What Makes a Minibinder Better Against an SGNH Hydrolase-Type Esterase Domain

Target, an SGNH hydrolase-type esterase domain-containing protein from Patella caerulea: MKKAATYARTRPGGLNLGLDRLNMNIWWQGYSGLKFKDLEQKLAFLLTIESTPPDILVIHCGGNDLGTLNVADFRRKIRTTFQFIINRFPNTFIVWSQILPRKFLVDAKALSKQRSRLNNFAAKRILELGGAYIRYPDIKFGISHLFQSDNIHLSDIGNSIFINTLQGALEHFYLANGNVYPF
Starting minibinder, 68 residues: RRYRLPGAEATLDGDTWSIRATRDSRRSGRRAYAFLRPLDASGTELLWISVRSEAAARRFARLARRRR

Predicted structure:
Amino acid sequence: MKKAATYARTRPGGLNLGLDRLNMNIWWQGYSGLKFKDLEQKLAFLLTIESTPPDILVIHCGGNDLGTLNVADFRRKIRTTFQFIINRFPNTFIVWSQILPRKFLVDAKALSKQRSRLNNFAAKRILELGGAYIRYPDIKFGISHLFQSDNIHLSDIGNSIFINTLQGALEHFYLANGNVYPF
Amino acid sequence: RRYRLPGAEATLDGDTWSIRATRDSRRSGRRAYAFLRPLDASGTELLWISVRSEAAARRFARLARRRR
Repeated sequence: MKKAATYARTRPGGLNLGLDRLNMNIWWQGYSGLKFKDLEQKLAFLLTIESTPPDILVIHCGGNDLGTLNVADFRRKIRTTFQFIINRFPNTFIVWSQILPRKFLVDAKALSKQRSRLNNFAAKRILELGGAYIRYPDIKFGISHLFQSDNIHLSDIGNSIFINTLQGALEHFYLANGNVYPF
Repeated sequence: RRYRLPGAEATLDGDTWSIRATRDSRRSGRRAYAFLRPLDASGTELLWISVRSEAAARRFARLARRRR
């Protein structure tokens, strides 16, 4: 934990995650309550605001959906949503960002397993579609101080690890070093 | 609600926020980041990224098209 916290504090951040040195500019779109079912409409709306599609689109979504659908329905929604995205963004490199752990007061084991199943399914699907996948192995419940007291929202340290992993992943993909990060 | 920050512009409305660095990205460092609502990785985050290197952008476009 001390190593991860030290790493997070020393990594340069900024709104472009220091990736302006690679000529990247990041437009962040944060939505606390947006669910996976609303992702298509949101992306279509963003295209009305920003007529130039992105070169890279990172999608981090699904945490608010855990426990609201069974796995089969969720997989079908992932498949149709990914197809929509590649159709509407035909020249955009799509990156899937893993759904993070969170504490469940009811059915904790089943919902943790659901999260794992969905992340694995989405990873397989996005890689088949020529995209990339980001994992967060350093973000676990058993590691102190990564989550706020609600065990859902990341602490400042947890957010720093999330941001640093995003930075590393985008650099990794930019340098053509692979399409899964970390490896 | 549009907010002008050193090296950035942001919009915050309810549980929605949007932010990007302005052209003077060297000033969008830690200070600008520290004043913004923290990322909510429990929710949805979309990163819409433009790549200004034409060679790199073309490579990403080719990767996107090859698996259709």

Where does this binder sit? Its strand 4, from E45 to V51, lies along the target's strands, with backbone hydrogen bonds to N25, W27 and Q29 on one side and D55, I56, V58 and H60 on the other. Strand 3 pairs with target W28 and G30. Helix 1 rests near L15, W28, F162 and I163, and helix 2 covers F93, F173 and Y174. The site is largely greasy and aromatic, with polar groups around its rim.

Each effect is computed, by comparing how a structure prediction model rates the interfaces; no structure or outcome here is measured. The starting design is the first template, and each step is compared with the template of the moment.

What happens when helix 1 takes R37N and P38R, and the loop after it takes S42P? Prediction: R37N/P38R/S42P is predicted to leave binding about unchanged, so the template stays. R37 hydrogen-bonds target S32, while N37 only grazes D156 and N159. Position 38 touches nothing either way. P42 loses a backbone bond to R102 and packing on I152. New contacts elsewhere, such as binder S25 with target D20, may offset these losses.

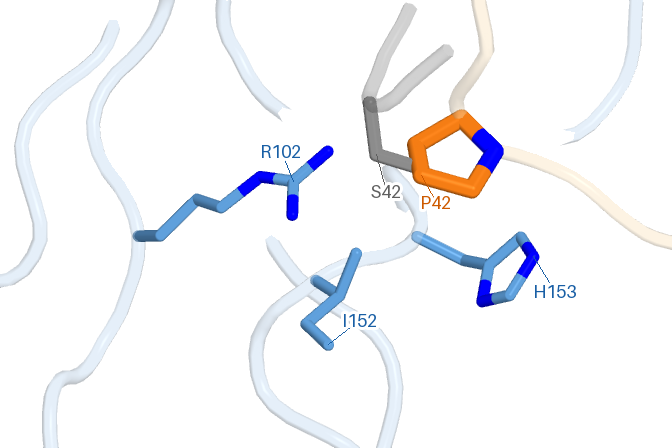
Close-up of S42P near target R102, I152 and H153, with the old side chain gray, the new one orange and the target's residues blue. The close-ups each come from a single predicted structure, whose polar contacts are dashed; some don't hold up in repeat predictions, and the text doesn't count them.

Can the greasy positions be reshaped, with R37F on helix 1, L47I and W48F on strand 4, and F60L on helix 2? Prediction: this step is predicted to weaken binding, and the template stays. F37 swaps the S32 bond for packing on W28. I47 leaves I26 but reaches L166. F48 loses E50, P53 and F89, and L60 loses F173 and Y174. The likely reason is size: F48 and L60 are smaller and cover less of the target.

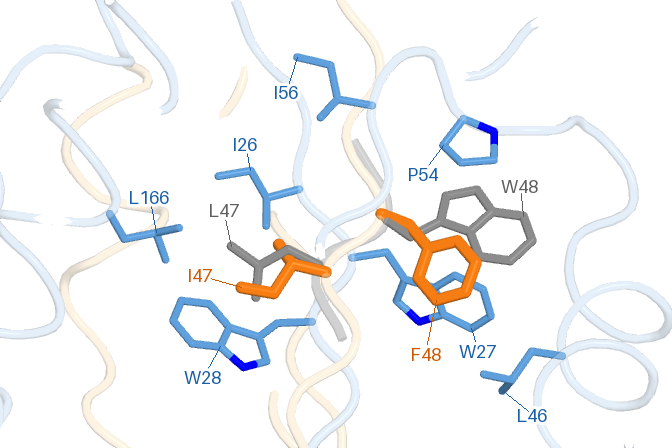
Close-up of W48F and L47I, with target I26, W27, W28, L46, P54, I56 and L166.

What if L39M on helix 1 is joined by S53G after strand 4, and by R65W and R67K near the end of the chain? Prediction: L39M/S53G/R65W/R67K is predicted to weaken binding greatly, so nothing is carried forward. M39 keeps W28, F162 and I163 and adds N159, so its contacts don't explain the drop. W65 loses R65's hydrogen bond to N91, perhaps because it has no charge to offer, and K67 trades L129 for G130. The whole pose also shifts.

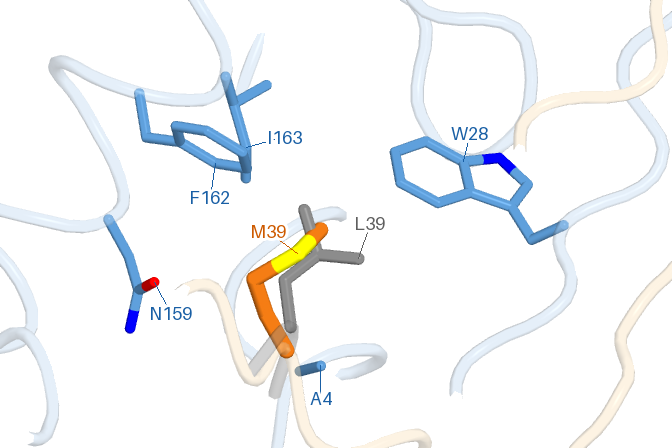
Close-up of L39M, with target A4, W28, N159, F162 and I163.

Does the sheet accept R20Y on strand 3, G43K in the loop and V51Y at the end of strand 4? Prediction: far from it; binding is predicted to weaken greatly, and the template stays. In the template, R20 forms a salt bridge with target E50, G43 lies close to several residues, and V51 packs on D55 and I56. The model finds no reliable placement for the variant, so its new contacts can't be read. Losing the charge that faces E50 may contribute.

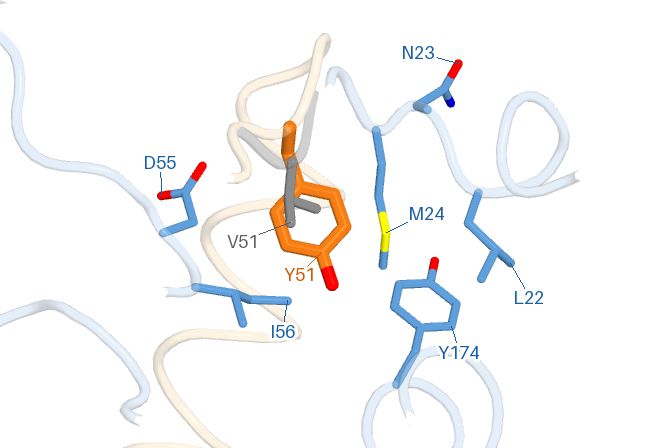
Close-up of V51Y, with target L22, N23, M24, D55, I56 and Y174.

Would D15L and R20K on the strand 3 side, with A64R and R65L on helix 2, do any better? Prediction: no, D15L/R20K/A64R/R65L is also predicted to weaken binding greatly, and the template is kept. Again the model settles on no trustworthy pose. The template's A64 packs on N91 and T92, and R65 hydrogen-bonds N91. Leucine can't replace that side-chain bond, which is one plausible reason among four mutations.

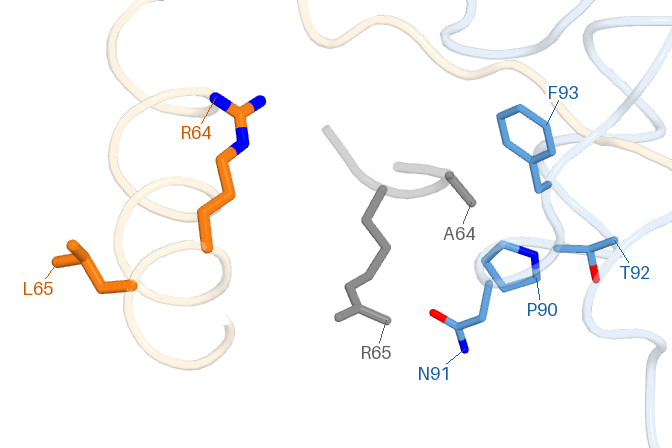
A64R and R65L, laid onto the earlier design's pose, near target P90, N91, T92 and F93.

What do P38R on helix 1, T44P before strand 4, E45M on it and L63R on helix 2 do together? Prediction: P38R/T44P/E45M/L63R is predicted to strengthen binding, and all four enter the template. R38 still touches nothing. P44 keeps its backbone bond to Y31 but drops C61 and a side-chain bond to L34. M45 keeps the backbone bond to H60 and now packs on H60, W28 and F162. R63 still packs on F93, and its side chain bonds the backbone of F173, N177 and G178. A greasy M45 beside aromatic residues probably helps, though no variant isolates it.

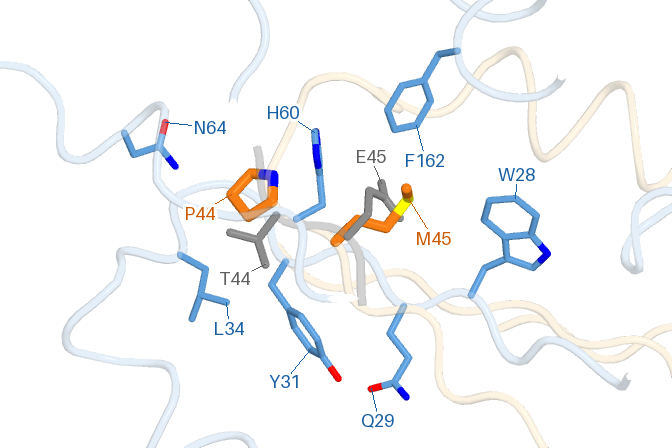
Close-up of T44P and E45M, with target W28, Q29, Y31, L34, H60, N64 and F162.

Can greasy side chains be exchanged for others, with A32L and Y33W on helix 1 and I49L on strand 4? Prediction: A32L/Y33W/I49L is predicted to make no real difference, so the template stays. L32 adds W28 to its packing on L15, and W33 reaches A8, D156, N159 and S160. L49 loses M24 but keeps I26, I56, L170 and its backbone bonds. Leucine and isoleucine are alike in size and greasiness, which may be why the change is tolerated.

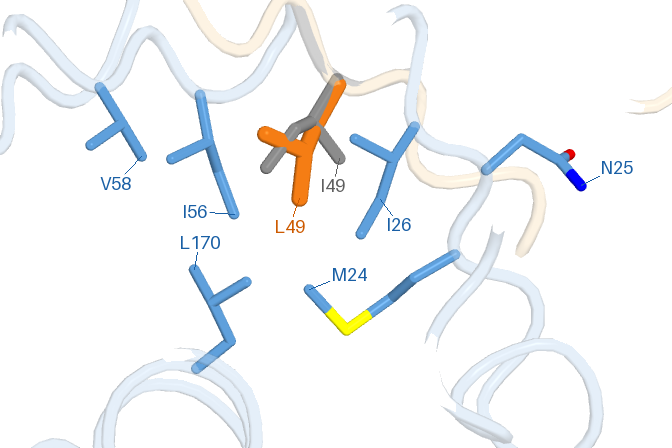
Close-up of I49L, with target M24, N25, I26, I56, V58 and L170.

What if strand 4 takes L47N and V51A, with S53K just after it and R63S on helix 2? Prediction: binding is predicted to weaken greatly, and the template stays. N47 loses L166, A51 loses I56, and K53 loses N23. S63 keeps F93 but gives up every hydrogen bond R63 makes. Polar N47 probably suits its greasy neighbours poorly, but the four losses can't be separated.

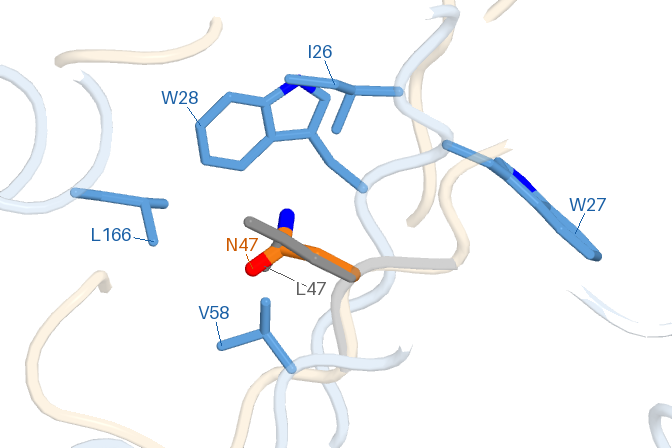
Close-up of L47N, with target I26, W27, W28, V58 and L166.

Do R27D before helix 1, S42G after it and R67S near the end of the chain help? Prediction: R27D/S42G/R67S is predicted to strengthen binding, and all three join the template. D27 only grazes G14 and D20. G42 gains a backbone bond to H60. S67 keeps L129 but loses I86 and its side-chain bonds to F89 and T92. Meanwhile the unchanged R37 now bonds D156 and S160, polar contacts that may outweigh what position 67 gives up.

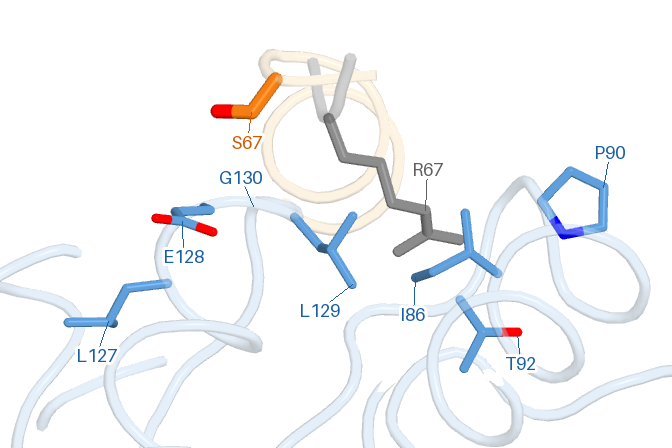
Close-up of R67S, with target I86, P90, T92, L127, E128, L129 and G130.

Is there room for A41W in the loop after helix 1, alongside S50N on strand 4 and A64S on helix 2? Prediction: A41W/S50N/A64S is predicted to weaken binding, so the template stays. W41 gains W28, N159 and I163 but loses H153 and the backbone bond to L154. N50 keeps its backbone bond to N25, and S64 gains a bond to the backbone of P90. R37 loses its bonds to D156 and S160, possibly because the bulky W41 disturbs the area.

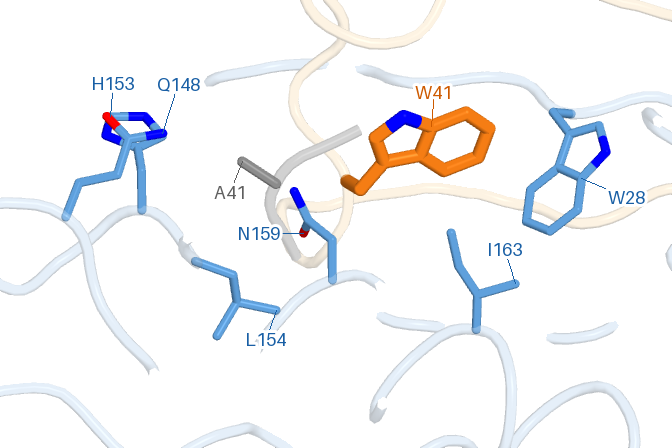
Close-up of A41W, with target W28, Q148, H153, L154, N159 and I163.

How do D40E and G42A in the loop fare with F60L and R63T on helix 2? Prediction: the combination is predicted to weaken binding, and none of it is kept. E40 loses a backbone bond to N159 and packing on F162, while A42 loses its backbone bond to H60. L60 no longer reaches M24, F173 or Y174. T63 keeps only F93, probably because threonine is too short to make R63's hydrogen bonds.

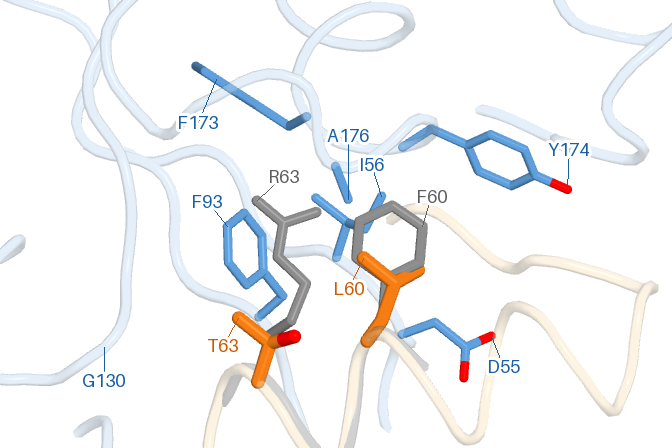
Close-up of F60L and R63T, with target D55, I56, F93, G130, F173, Y174 and A176.

What about a smaller greasy side chain at the loop position, A41L, with I49D on strand 4 and R59V on helix 2? Prediction: A41L/I49D/R59V is predicted to weaken binding, and the template stands. L41 packs on W28, N159, F162 and I163 but, like W41, loses H153 and the backbone bond to L154. V59 gains Y174. D49 keeps its backbone bonds but loses L170, and a charge among M24, I26 and I56 is a likely cost.

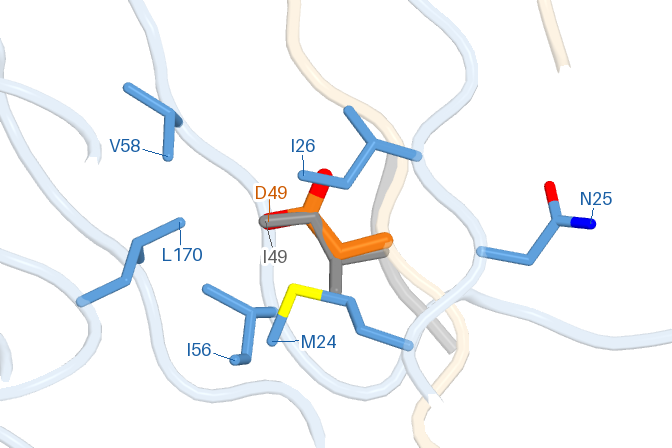
Close-up of I49D, with target M24, N25, I26, I56, V58 and L170.

Can strand 4 take a charge at its centre, L47E, with R30H on helix 1 and R65D on helix 2? Prediction: R30H/L47E/R65D is predicted to weaken binding greatly, so the template stays. The variant has no dependable pose. Position 30 touches nothing in the template, whereas L47 packs on I26, W28, V58 and L166, and R65 bonds N91. A charged E47 amid greasy residues is a plausible cause, but R65D changes at the same time.

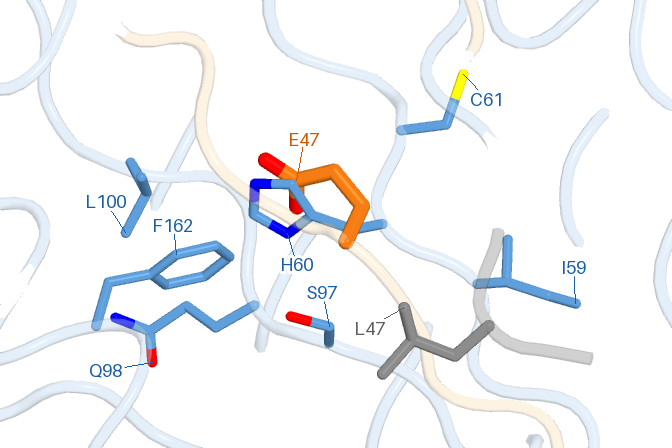
L47E, laid onto the earlier design's pose, near target I59, H60, C61, S97, Q98, L100 and F162.

What does helix 1 lose with R30N, Y33G and L36M? Prediction: R30N/Y33G/L36M is predicted to weaken binding, and the template is unchanged. N30 is as idle as R30. G33 loses P12 and G14, and M36 keeps W28 but loses L15. R37 also loses part of its hold on D156 and S160. With no side chain, glycine can't pack as Y33 does, which probably costs something.

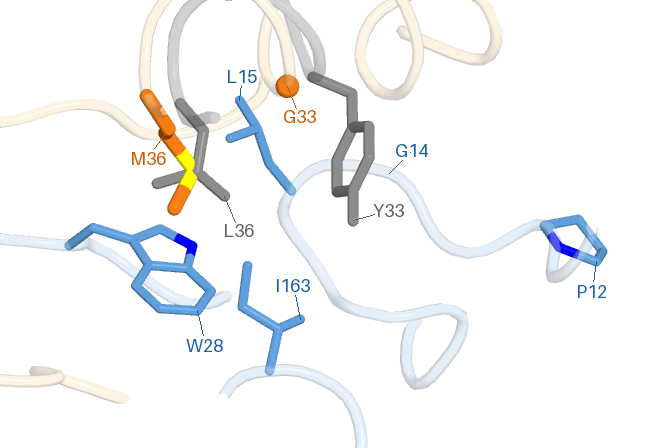
Close-up of L36M and Y33G, with target P12, G14, L15, W28 and I163.

Will more polar side chains do, with W17Q on strand 3, D27K before helix 1, A32S on it and G42N after it? Prediction: no, this step is predicted to weaken binding greatly, and the template stays. Q17 keeps its backbone bond to G30 but loses all packing on W28 and G30. K27 touches nothing, and S32 still packs on L15. N42 trades the H60 bond for contacts with L100, R102 and I152. Losing a large aromatic at position 17 is a likely part of the cost.

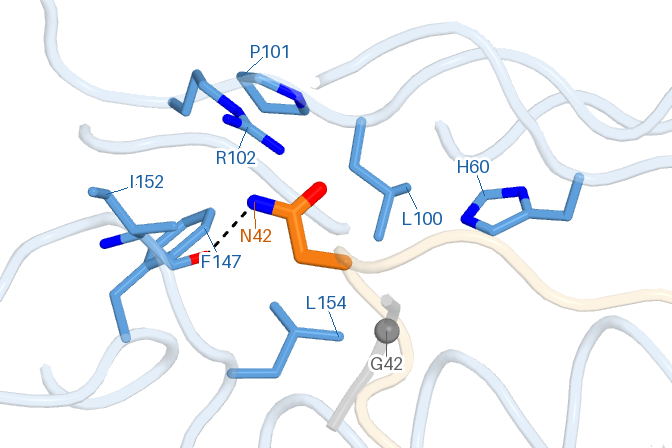
Close-up of G42N, with target H60, L100, P101, R102, F147, I152 and L154.

What if L36P breaks into helix 1 while P44T, L47I and S53N change strand 4 and its flanks? Prediction: L36P/P44T/L47I/S53N is predicted to weaken binding greatly, and the template holds. P36 loses L15 and W28. T44 regains Y31, C61 and a bond to L34, I47 loses I26, and N53 still packs on N23. The pose shifts too. Proline is a poor fit inside a helix, so L36P is a reasonable suspect.

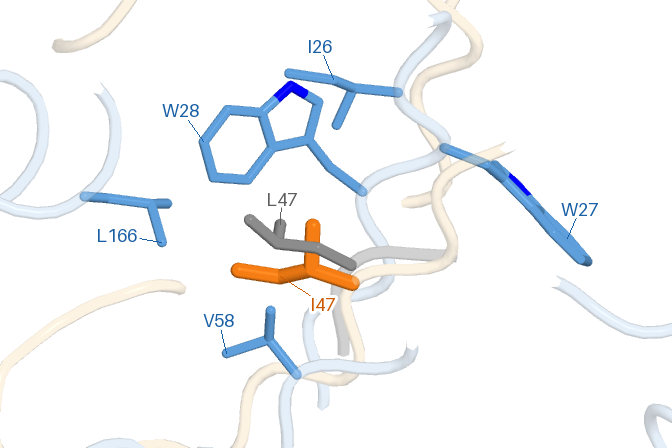
Close-up of L47I, with target I26, W27, W28, V58 and L166.

Do larger or recharged side chains fit, with D15E before strand 3, L36F and R37K on helix 1, and L47E on strand 4? Prediction: D15E/L36F/R37K/L47E is predicted to weaken binding, so the template stays. E15, F36 and E47 all keep the contacts of the residues they replace. K37 only grazes D156, N159 and S160, where R37 has firm bonds. The contact lists don't show a cost at position 47, though a charge in a greasy setting is a likely one.

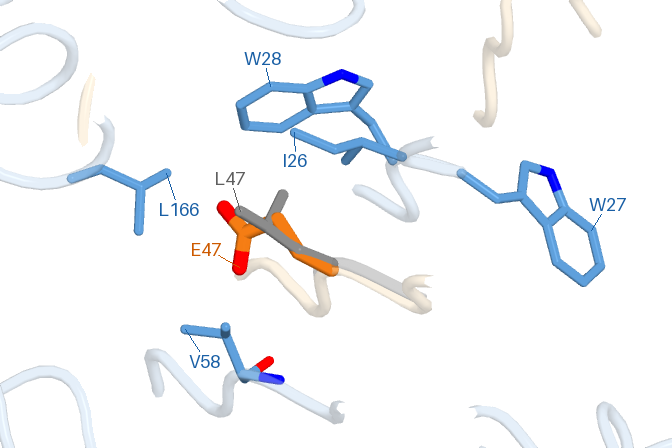
Close-up of L47E, with target I26, W27, W28, V58 and L166.

That was the last step. The best design is the template formed by R27D/S42G/R67S on top of P38R/T44P/E45M/L63R, and it is predicted to bind far more strongly than the start.
Final design: RRYRLPGAEATLDGDTWSIRATRDSRDSGRRAYAFLRRLDAGGPMLLWISVRSEAAARRFARRARRSR

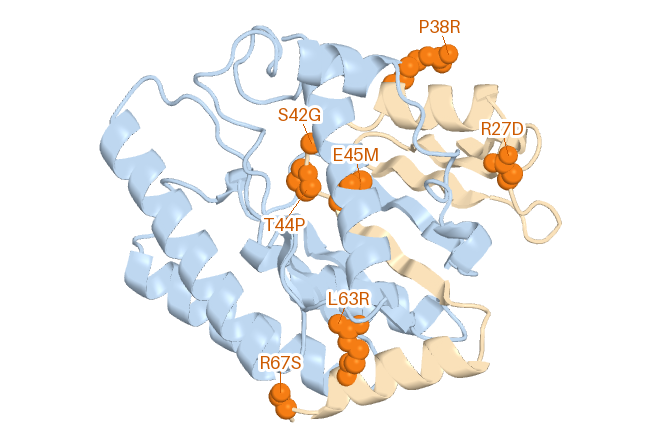
The whole final complex, target pale blue and binder pale orange, with the side chains that differ from the start as orange spheres.

So what does this target want from a binder? The predictions favor a greasy strand 4 between the target's strands. L47 meets I26, W28, V58 and L166, and every step that replaces it, with isoleucine, asparagine or glutamate, is predicted to weaken binding. I49 seems to tolerate leucine, but the step with aspartate does worse. W48 and W17 offer broad aromatic surfaces, and steps that shrink or remove them lose ground. M45 arrives with a gain, shared with three other mutations.

On helix 2, F60 fills the space by I56, F93, F173 and Y174, and both steps with leucine there do worse. R63 suits the polar rim, and steps that shorten it to serine or threonine do worse. R65 bonds N91, and all three steps that replace it do far worse. On helix 1, L36 packs on L15 and W28, and R37 holds D156 and S160.

The loop after helix 1 favors small residues: A41 with tryptophan or leucine does worse, as does G42 with alanine or asparagine. What the predictions advise against is charge in the greasy centre, bulk in that loop, and the loss of the arginines that reach the rim. Nearly every lesson comes from mutations made together, so each is a lead to test singly, not a settled rule.